Engineer: The target is orotate phosphoribosyltransferase from a Flavobacteriaceae bacterium, and the site combines a methionine-rich helical stretch with nearby loops.

The target sequence is: MKIEGELIHLAKPNLEVHQFLSTLENYSAIMPESNKVFEILDDRRFKFGLKGMPEIVLKLVESADTNVVVLSSDNDKFPFTLSGLLHSVSEQETQVQLVFEGDFNPMMEMMIKNPLSAFVNDLSKGIQLQLS

The starting antibody Fv is: VH: QVQLQQSDAELVKPGASVKISCKASGYTFTDYPMHWAKQKPEQGLEWIGYINPGNGNTKYNEKFKGKATLTADKSSSTAYMQLNSLTSEDSAVYFCKRHDLVHWGQGTTLTVSS VL: DIQMTQSPASLSVSVGETVTITCRASENVYIFLAWYQQKQGKSPQLLVYAVDELEDGVPSRFSGSGSGTQYSLKINSLQSEDFGSYYCQHLYEEPGTFGGGTRLEIK

A model of the two together, with the target as the first chain:
């Protein structure tokens, strides 16, 4: 299963956007209403819970690549990643696309497709509002 | 078009066995497990089990272990359910259902009459 | 396995009334719940998936709700074609199990 969010255009340098999305505390400000749980566990992990979904621990994946931020699920039953793909358009302009990828059986995909698509789009809107 | 065509109604004696078929068309048969359910007249649905036709793996409701045997033939895109040692309690409509929310066979009525 | 307890088992109502059918799961099934309608002599047909998402072609008088262990199907302004049996099914784990069903009859 793969869900690609709408492309976000930010009047911010790439490094600033990357730094924002790599700071877990900032996710509390961009989470949509559909997220009912937000709890920082440590420097690299936070717990989140979409309405009607199990609570999931997301872990920030360490990388030197400033064009990507990856959050990965710590739940074996719901294995997925949520990635921010960054593209520097200019020194003061960055494009961001959120990408959700998970390995689920067809019935699970049908059940979760709409709420996850809404979440990815709403999270994208939250980033746009916070960093515009 | 996804279609699941089940075999015709069966009238059998107690103690016999029966094999109900479910022929799949309109999709790649080995990509989806096939589920089976039992419905007694004017009663609810009971899940029997599934078979993954791609690898032959099965899972059964504990209630139906020893009663039902699920098989699949890749070459004919057909799933089968064999019911053994039939009693009047086995009289029901049996459905096959693809591993999705939507596609059901039309049902096969089994009548076990002494 | 997760047990699904459906209530009421049967219900006698008139056209135009509003009906609510309930399923209780023995443990949290989250969003992984579907509702089916079955007409006599027919196979079940999907009405609602993911608790509250209507399948294509299902009238808007049907709605689903719930969370945790308790889920409901509501039929507003019941029509004559709505009589039949209704089933919930959880899909949280394999195997998905069904509720015992609700027979909806004309009063």
């Amino acid at each position: 299963m793969k869900i690609e969010g709408e492309l976000i255009h930010l009047a911010k340098p790439n490094l600033e956007v990357h730094q924002f999305l790599s700071t877990l505390e900032n996710y509390s400000a961009i989470m949509p209403e559909s997220n009912k749980v937000f709890e920082i566990l440590d420097d690299r992990r936070f717990k989140f819970g979409l309405k009607g979904m199990p609570e999931i621990v997301l872990k920030l994946v360490e990388s030197a690549d400033t064009n990507v931020v990856v959050l990965s699920s710590d739940n074996d039953k719901f294995p997925f990643t949520l990635s921010g793909l960054l593209h520097s358009v200019s020194e003061q302009e960055t494009q961001v696309q959120l990408v959700f990828e998970g390995d689920f059986n067809p019935m699970m995909e049908m059940m979760i497709k709409n709420p996850l698509s809404a979440f990815v789009n709403d999270l994208s809107k939250g980033i746009q509002l916070q960093l515009s | 078009q996804v279609q699941l065509q089940q075999s015709d109604a069966e009238l059998v004696k107690p103690g016999a066995s029966v094999k109900i078929s479910c022929k799949a068309s309109g999709y790649t048969f080995t990509d989806y497990p096939m589920h089976w359910a039992k419905q007694k007249p004017e009663q609810g649905l009971e899940w029997i089990g599934y078979i993954n036709p791609g690898n032959g793996n099965t899972k059964y409701n504990e209630k139906f272990k020893g009663k039902a045997t699920l098989t699949a033939d890749k070459s004919s895109s057909t799933a089968y359910m064999q019911l053994n040692s039939l009693t009047s309690e086995d009289s029901a409509v049996y459905f096959c259902k693809r591993h999705d929310l939507v596609h059901w066979g039309q049902g096969t009525t089994l009548t076990v009459s002494s | 396995d997760i047990q699904m307890t459906q209530s009421p088992a049967s219900l006698s109502v008139s056209v135009g009334e509003t009906v609510t059918i309930t399923c209780r799961a023995s443990e949290n099934v989250y969003i992984f719940l579907a509702w089916y309608q079955q007409k006599q002599g027919k196979s079940p047909q999907l009405l609602v998936y993911a608790v509250d998402e209507l399948e294509d072609g299902v009238p808007s008088r049907f709605s689903g709700s719930g969370s945790g262990t308790q889920y409901s199907l509501k039929i507003n302004s019941l029509q004559s074609e709505d009589f039949g049996s209704y089933y919930c099914q959880h899909l949280y784990e394999e195997p998905g199990t069904f509720g015992g069903g609700t027979r909806l009859e004309i009063k």

Analyst: Every structure and binding effect here is computed, not measured. Numbering is sequential along each chain. Antibody residues are marked heavy or light, and unmarked residues are the target's. Each trial mutates the template, the best design so far.

Engineer: Light L91, in CDR-L3, rests against M107 and M111. Does L to Y at position 91 make the antibody bind better?

Analyst: No, predicted binding is far worse. The mutant has no reliable pose, so its contacts are unknown, but tyrosine may be too bulky this close to the helix.

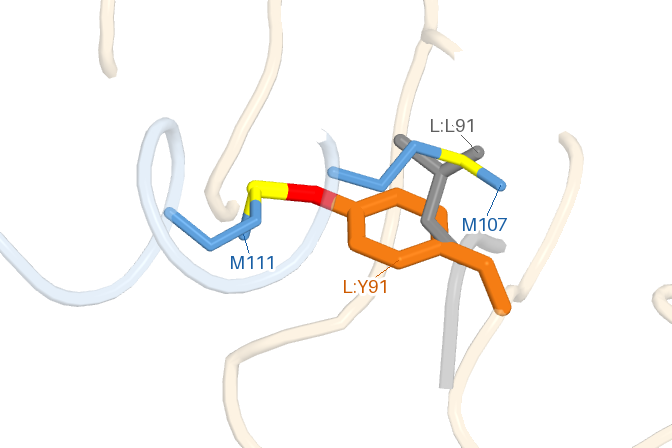
Light L to Y at position 91 beside M107 and M111, with the old side chain gray, the new one orange and target residues blue. Here and below, any dashes link polar atoms that lie close in one sampled model; only those that persist from model to model count as bonds in the text.

Engineer: Light E53, in CDR-L2, has no lasting contact with the target. Would you expect E to I at position 53 to destabilise the complex?

Analyst: No, predicted stability is about the same, so the template stays. Isoleucine only grazes P115, probably too lightly to matter.

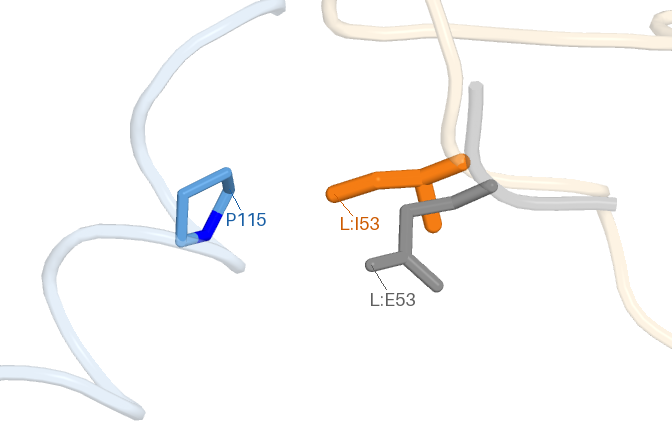
Light E to I at position 53 near P115, with the old binder laid onto the new pose.

Engineer: Heavy Y32, in CDR-H1, also lacks a consistent partner. Is the interaction likely to be reinforced by Y to R at position 32?

Analyst: Yes, it is predicted to be reinforced, and this becomes the template. Arginine lies against P106, while heavy L101 and light Y49 gain contact with M111. Its long, flexible chain may reach the proline and help seat the antibody on the helix.

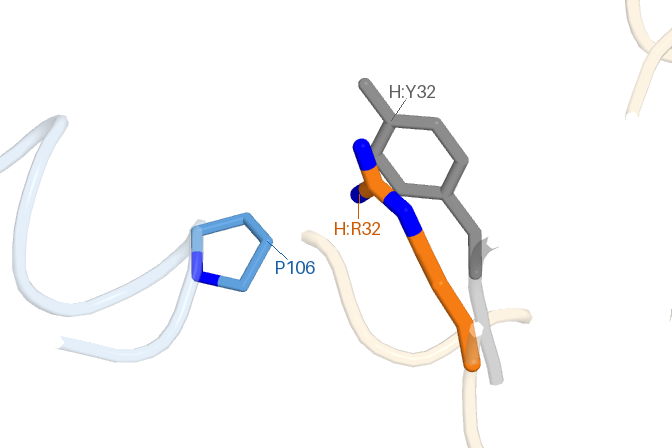
Heavy Y to R at position 32, with P106.

Engineer: Light F32, in CDR-L1, nestles among M53, F78, M108, M111 and I112. Should F to L at position 32 go into affinity maturation?

Analyst: No, it is predicted to undermine binding severely. Leucine keeps F78, M108 and M111 but loses M53 and I112, suggesting that it underfills this hydrophobic pocket.

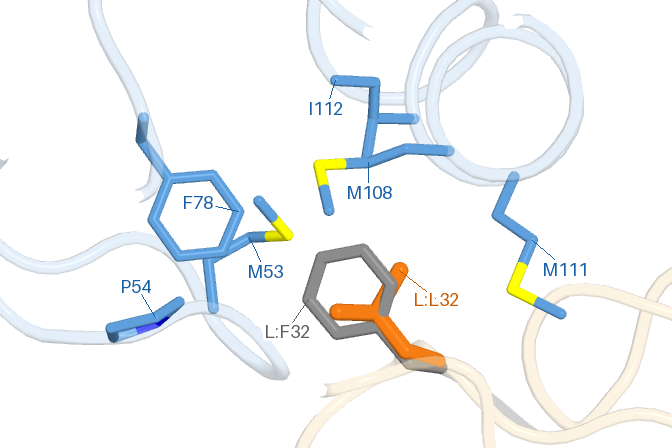
Light F to L at position 32 among M53, P54, F78, M108, M111 and I112.

Engineer: In CDR-H3, heavy K97 brushes M107, and heavy L101 lies against M107, M110 and M111. Do K to R at position 97 and L to V at position 101 together improve binding?

Analyst: No, modelled binding is worse. Arginine finds no stable contact, and valine just skims M110. The shorter valine may fall short of the methionines, though this trial cannot separate the two mutations.

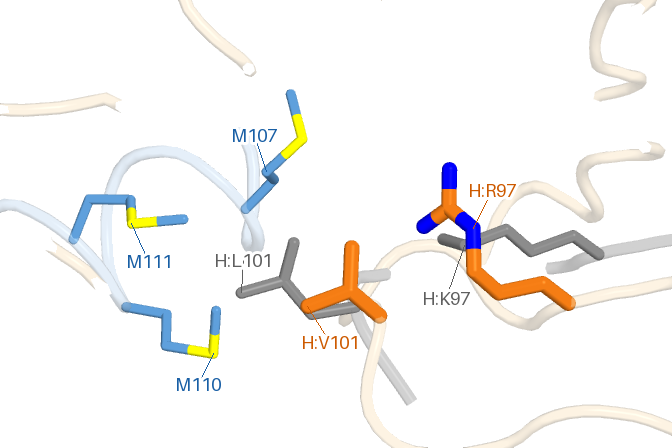
Heavy K to R at position 97 and L to V at position 101, with M107, M110 and M111.

Engineer: Heavy H99, in the same loop, touches P106 and M107. Would you expect H to N at position 99 to destabilise the complex?

Analyst: No, computed stability hardly changes, and the template keeps histidine. Asparagine retains P106 and trades M107 for M110, plausibly an even exchange.

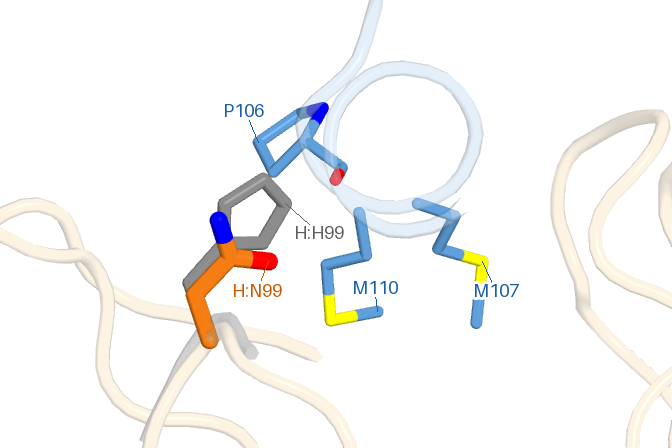
Heavy H to N at position 99 near P106, M107 and M110, with the old binder laid onto the new pose.

Engineer: Light Y92, in CDR-L3, leans on K77 and F78. Is Y to D at position 92 likely to reinforce the interaction?

Analyst: No, it is predicted to undermine it. Aspartate makes a salt bridge and a backbone hydrogen bond with K77, but the packing disappears. Those bonds may not repay the cost of stripping water from a charge beside nonpolar F78.

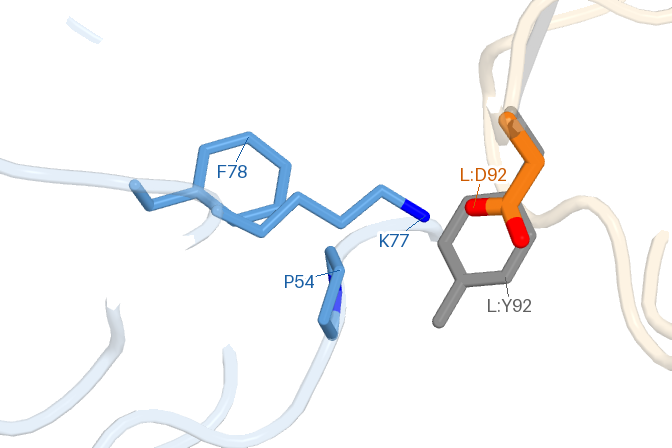
Light Y to D at position 92, with P54, K77 and F78.

Engineer: Back to heavy L101, against M107, M110 and M111. Does L to R at position 101 belong in affinity maturation?

Analyst: No, it is expected to weaken binding. Arginine holds on to M110 alone, and its charged tip probably suits this greasy patch poorly.

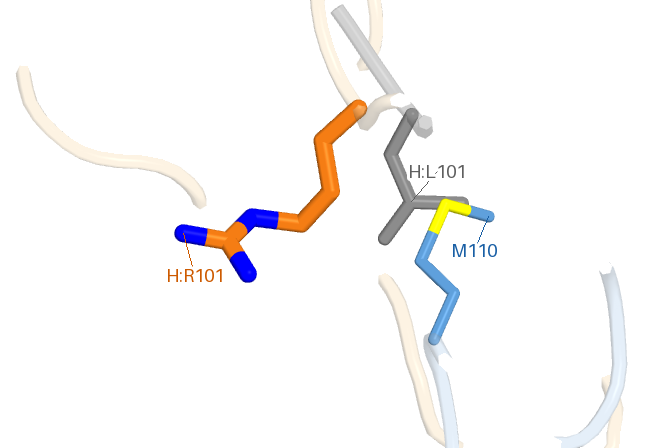
Heavy L to R at position 101 near M110, with the old binder laid onto the new pose.

Engineer: The template still has light Y92 on K77 and F78. Does Y to V at position 92 make it bind better?

Analyst: No, predicted binding stays about the same, and tyrosine remains. Valine merely brushes M108, while light F32 picks up P54. Perhaps the ring is dispensable when its replacement is nonpolar and a neighbour compensates.

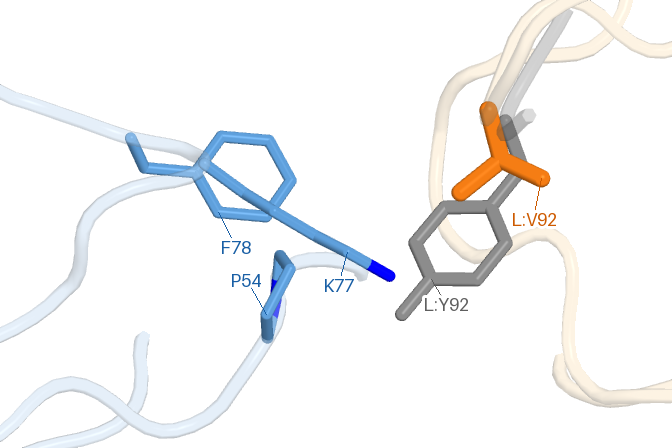
Light Y to V at position 92, with P54, K77 and F78.

Engineer: Heavy D31, in CDR-H1, has no regular target contact, while light L91 touches M107 and M111. Would heavy D to E at position 31 plus light L to A at position 91 destabilise the complex?

Analyst: No, the complex is predicted to be stabilised, and both mutations enter the template. Glutamate also lacks a partner. Alanine still meets both methionines, although light Y49 loses M111. A smaller side chain may relieve crowding, which fits the tyrosine result at light 91, but neither mutation can be credited alone.

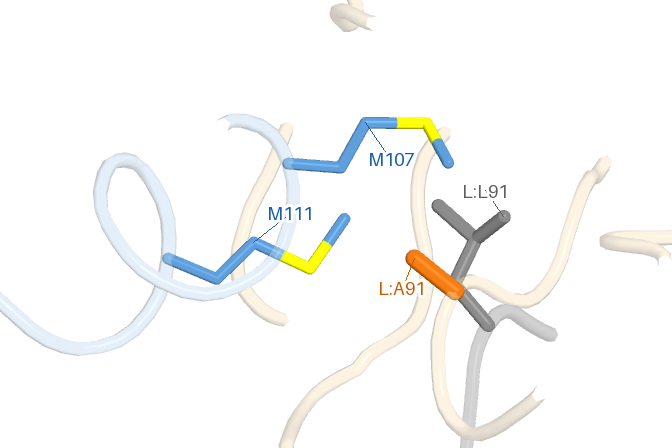
Light L to A at position 91, with M107 and M111.

Engineer: Light F32 now contacts F78, M108, M111 and I112, and light Y92 contacts K77 and F78. Is the interaction likely to be reinforced by F to Y at position 32 with Y to W at position 92?

Analyst: No, it is predicted to be badly undermined. Tyrosine keeps the same partners and tryptophan adds P54 and M108, so the contacts don't explain the loss. A buried hydroxyl, an oversized indole or both could be responsible.

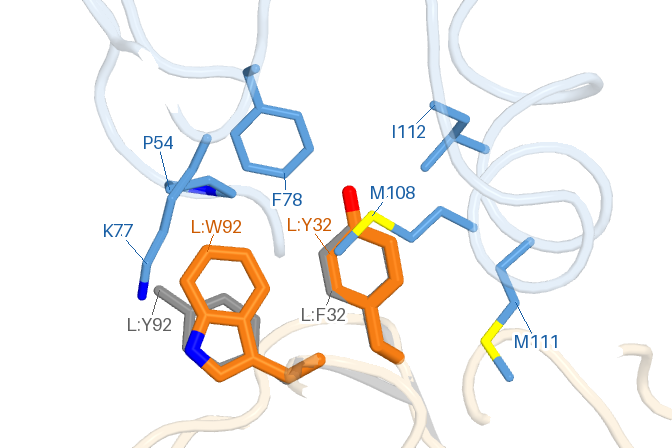
Light F to Y at position 32 and Y to W at position 92, with P54, K77, F78, M108, M111 and I112.

Engineer: In this template, heavy H99 sits against N105 and P106. Should H to E at position 99 go into affinity maturation?

Analyst: Yes, it boosts predicted binding and joins the template. Glutamate touches P106 and M107, while light A91 lets go of M107. Negative charge often suits the start of a helix, which might explain why neutral asparagine brings no gain, but the contacts alone don't establish that.

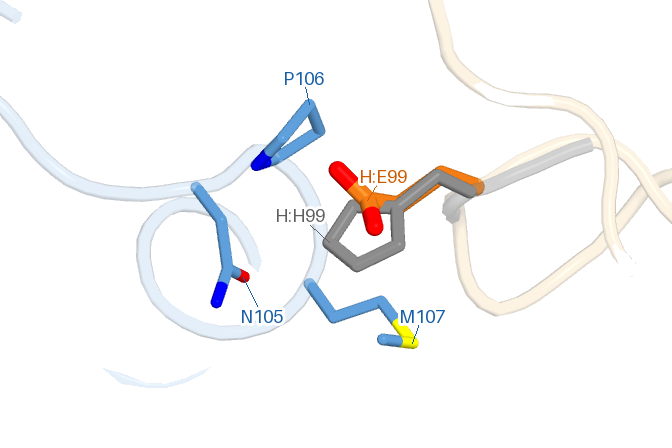
Heavy H to E at position 99, with N105, P106 and M107.

Engineer: Light A50, in CDR-L2, touches M111, and light E93, in CDR-L3, forms a salt bridge with K77. Do A to L at position 50 and E to K at position 93 improve binding?

Analyst: No, computed binding is far worse. Leucine keeps M111 and adds P115, while lysine puts a positive charge near K77. Light I31 gains packing with G52, light F32 with M53, and light A91 adds a backbone hydrogen bond to N105, but light Y30 loses G52 and light Y49 loses M110. Repulsion replacing the salt bridge is a plausible cause, though leucine's bulk may contribute.

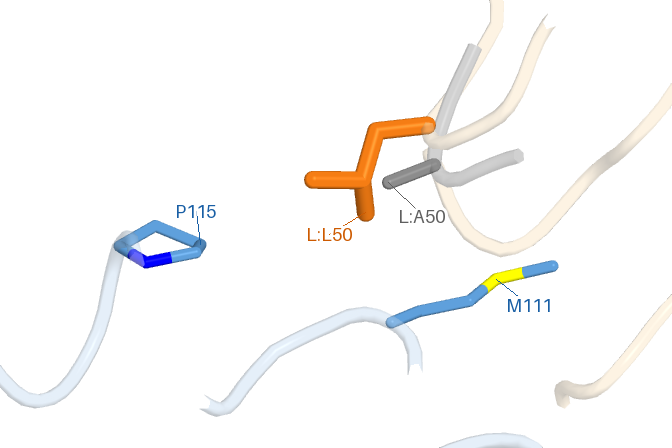
Light A to L at position 50, with M111 and P115.

Engineer: Light Y30, in CDR-L1, covers G52, M53 and P54. Would you expect Y to F at position 30 to destabilise the complex?

Analyst: No, modelled stability is much the same, so the template stands. Phenylalanine covers the same residues, suggesting that the hydroxyl adds little.

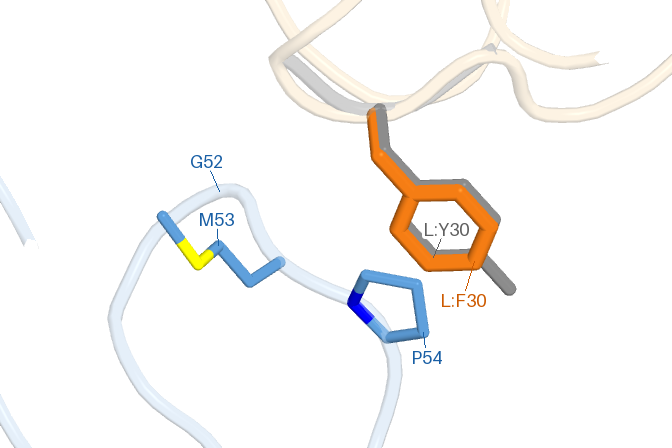
Light Y to F at position 30, with G52, M53 and P54.

Engineer: Which design comes out best overall?

Analyst: It carries heavy D to E at position 31, Y to R at position 32 and H to E at position 99, plus light L to A at position 91. It is predicted to bind far better than the start, with a confidently modelled interface.

Its sequence is: VH: QVQLQQSDAELVKPGASVKISCKASGYTFTERPMHWAKQKPEQGLEWIGYINPGNGNTKYNEKFKGKATLTADKSSSTAYMQLNSLTSEDSAVYFCKREDLVHWGQGTTLTVSS VL: DIQMTQSPASLSVSVGETVTITCRASENVYIFLAWYQQKQGKSPQLLVYAVDELEDGVPSRFSGSGSGTQYSLKINSLQSEDFGSYYCQHAYEEPGTFGGGTRLEIK

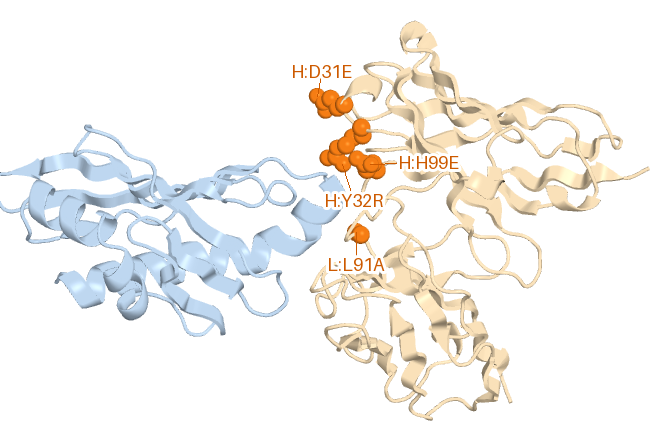
The whole final complex, with the target pale blue, the binder pale orange and side chains that differ from the start as orange spheres.

Engineer: What does this target want from a binder?

Analyst: The predictions favor closely fitted nonpolar side chains on the helical methionines: phenylalanine at light 32, leucine at heavy 101 and probably small residues at light 50 and 91, supported by light Y49 and heavy V102 on M110. Near P106, they favor arginine at heavy 32 and glutamate at heavy 99. On the target's loops, light 30 accepts tyrosine or phenylalanine and light 92 tyrosine or valine, while light I31 makes a backbone hydrogen bond with G52 and light E93 pairs with K77.

They disfavor tyrosine at light 91, shrinking light 32 to leucine, and trading packing for charge at heavy 101 or light 92. A hydroxyl at light 32, tryptophan at light 92 and lysine at light 93 also look risky, though that evidence comes only from paired mutations.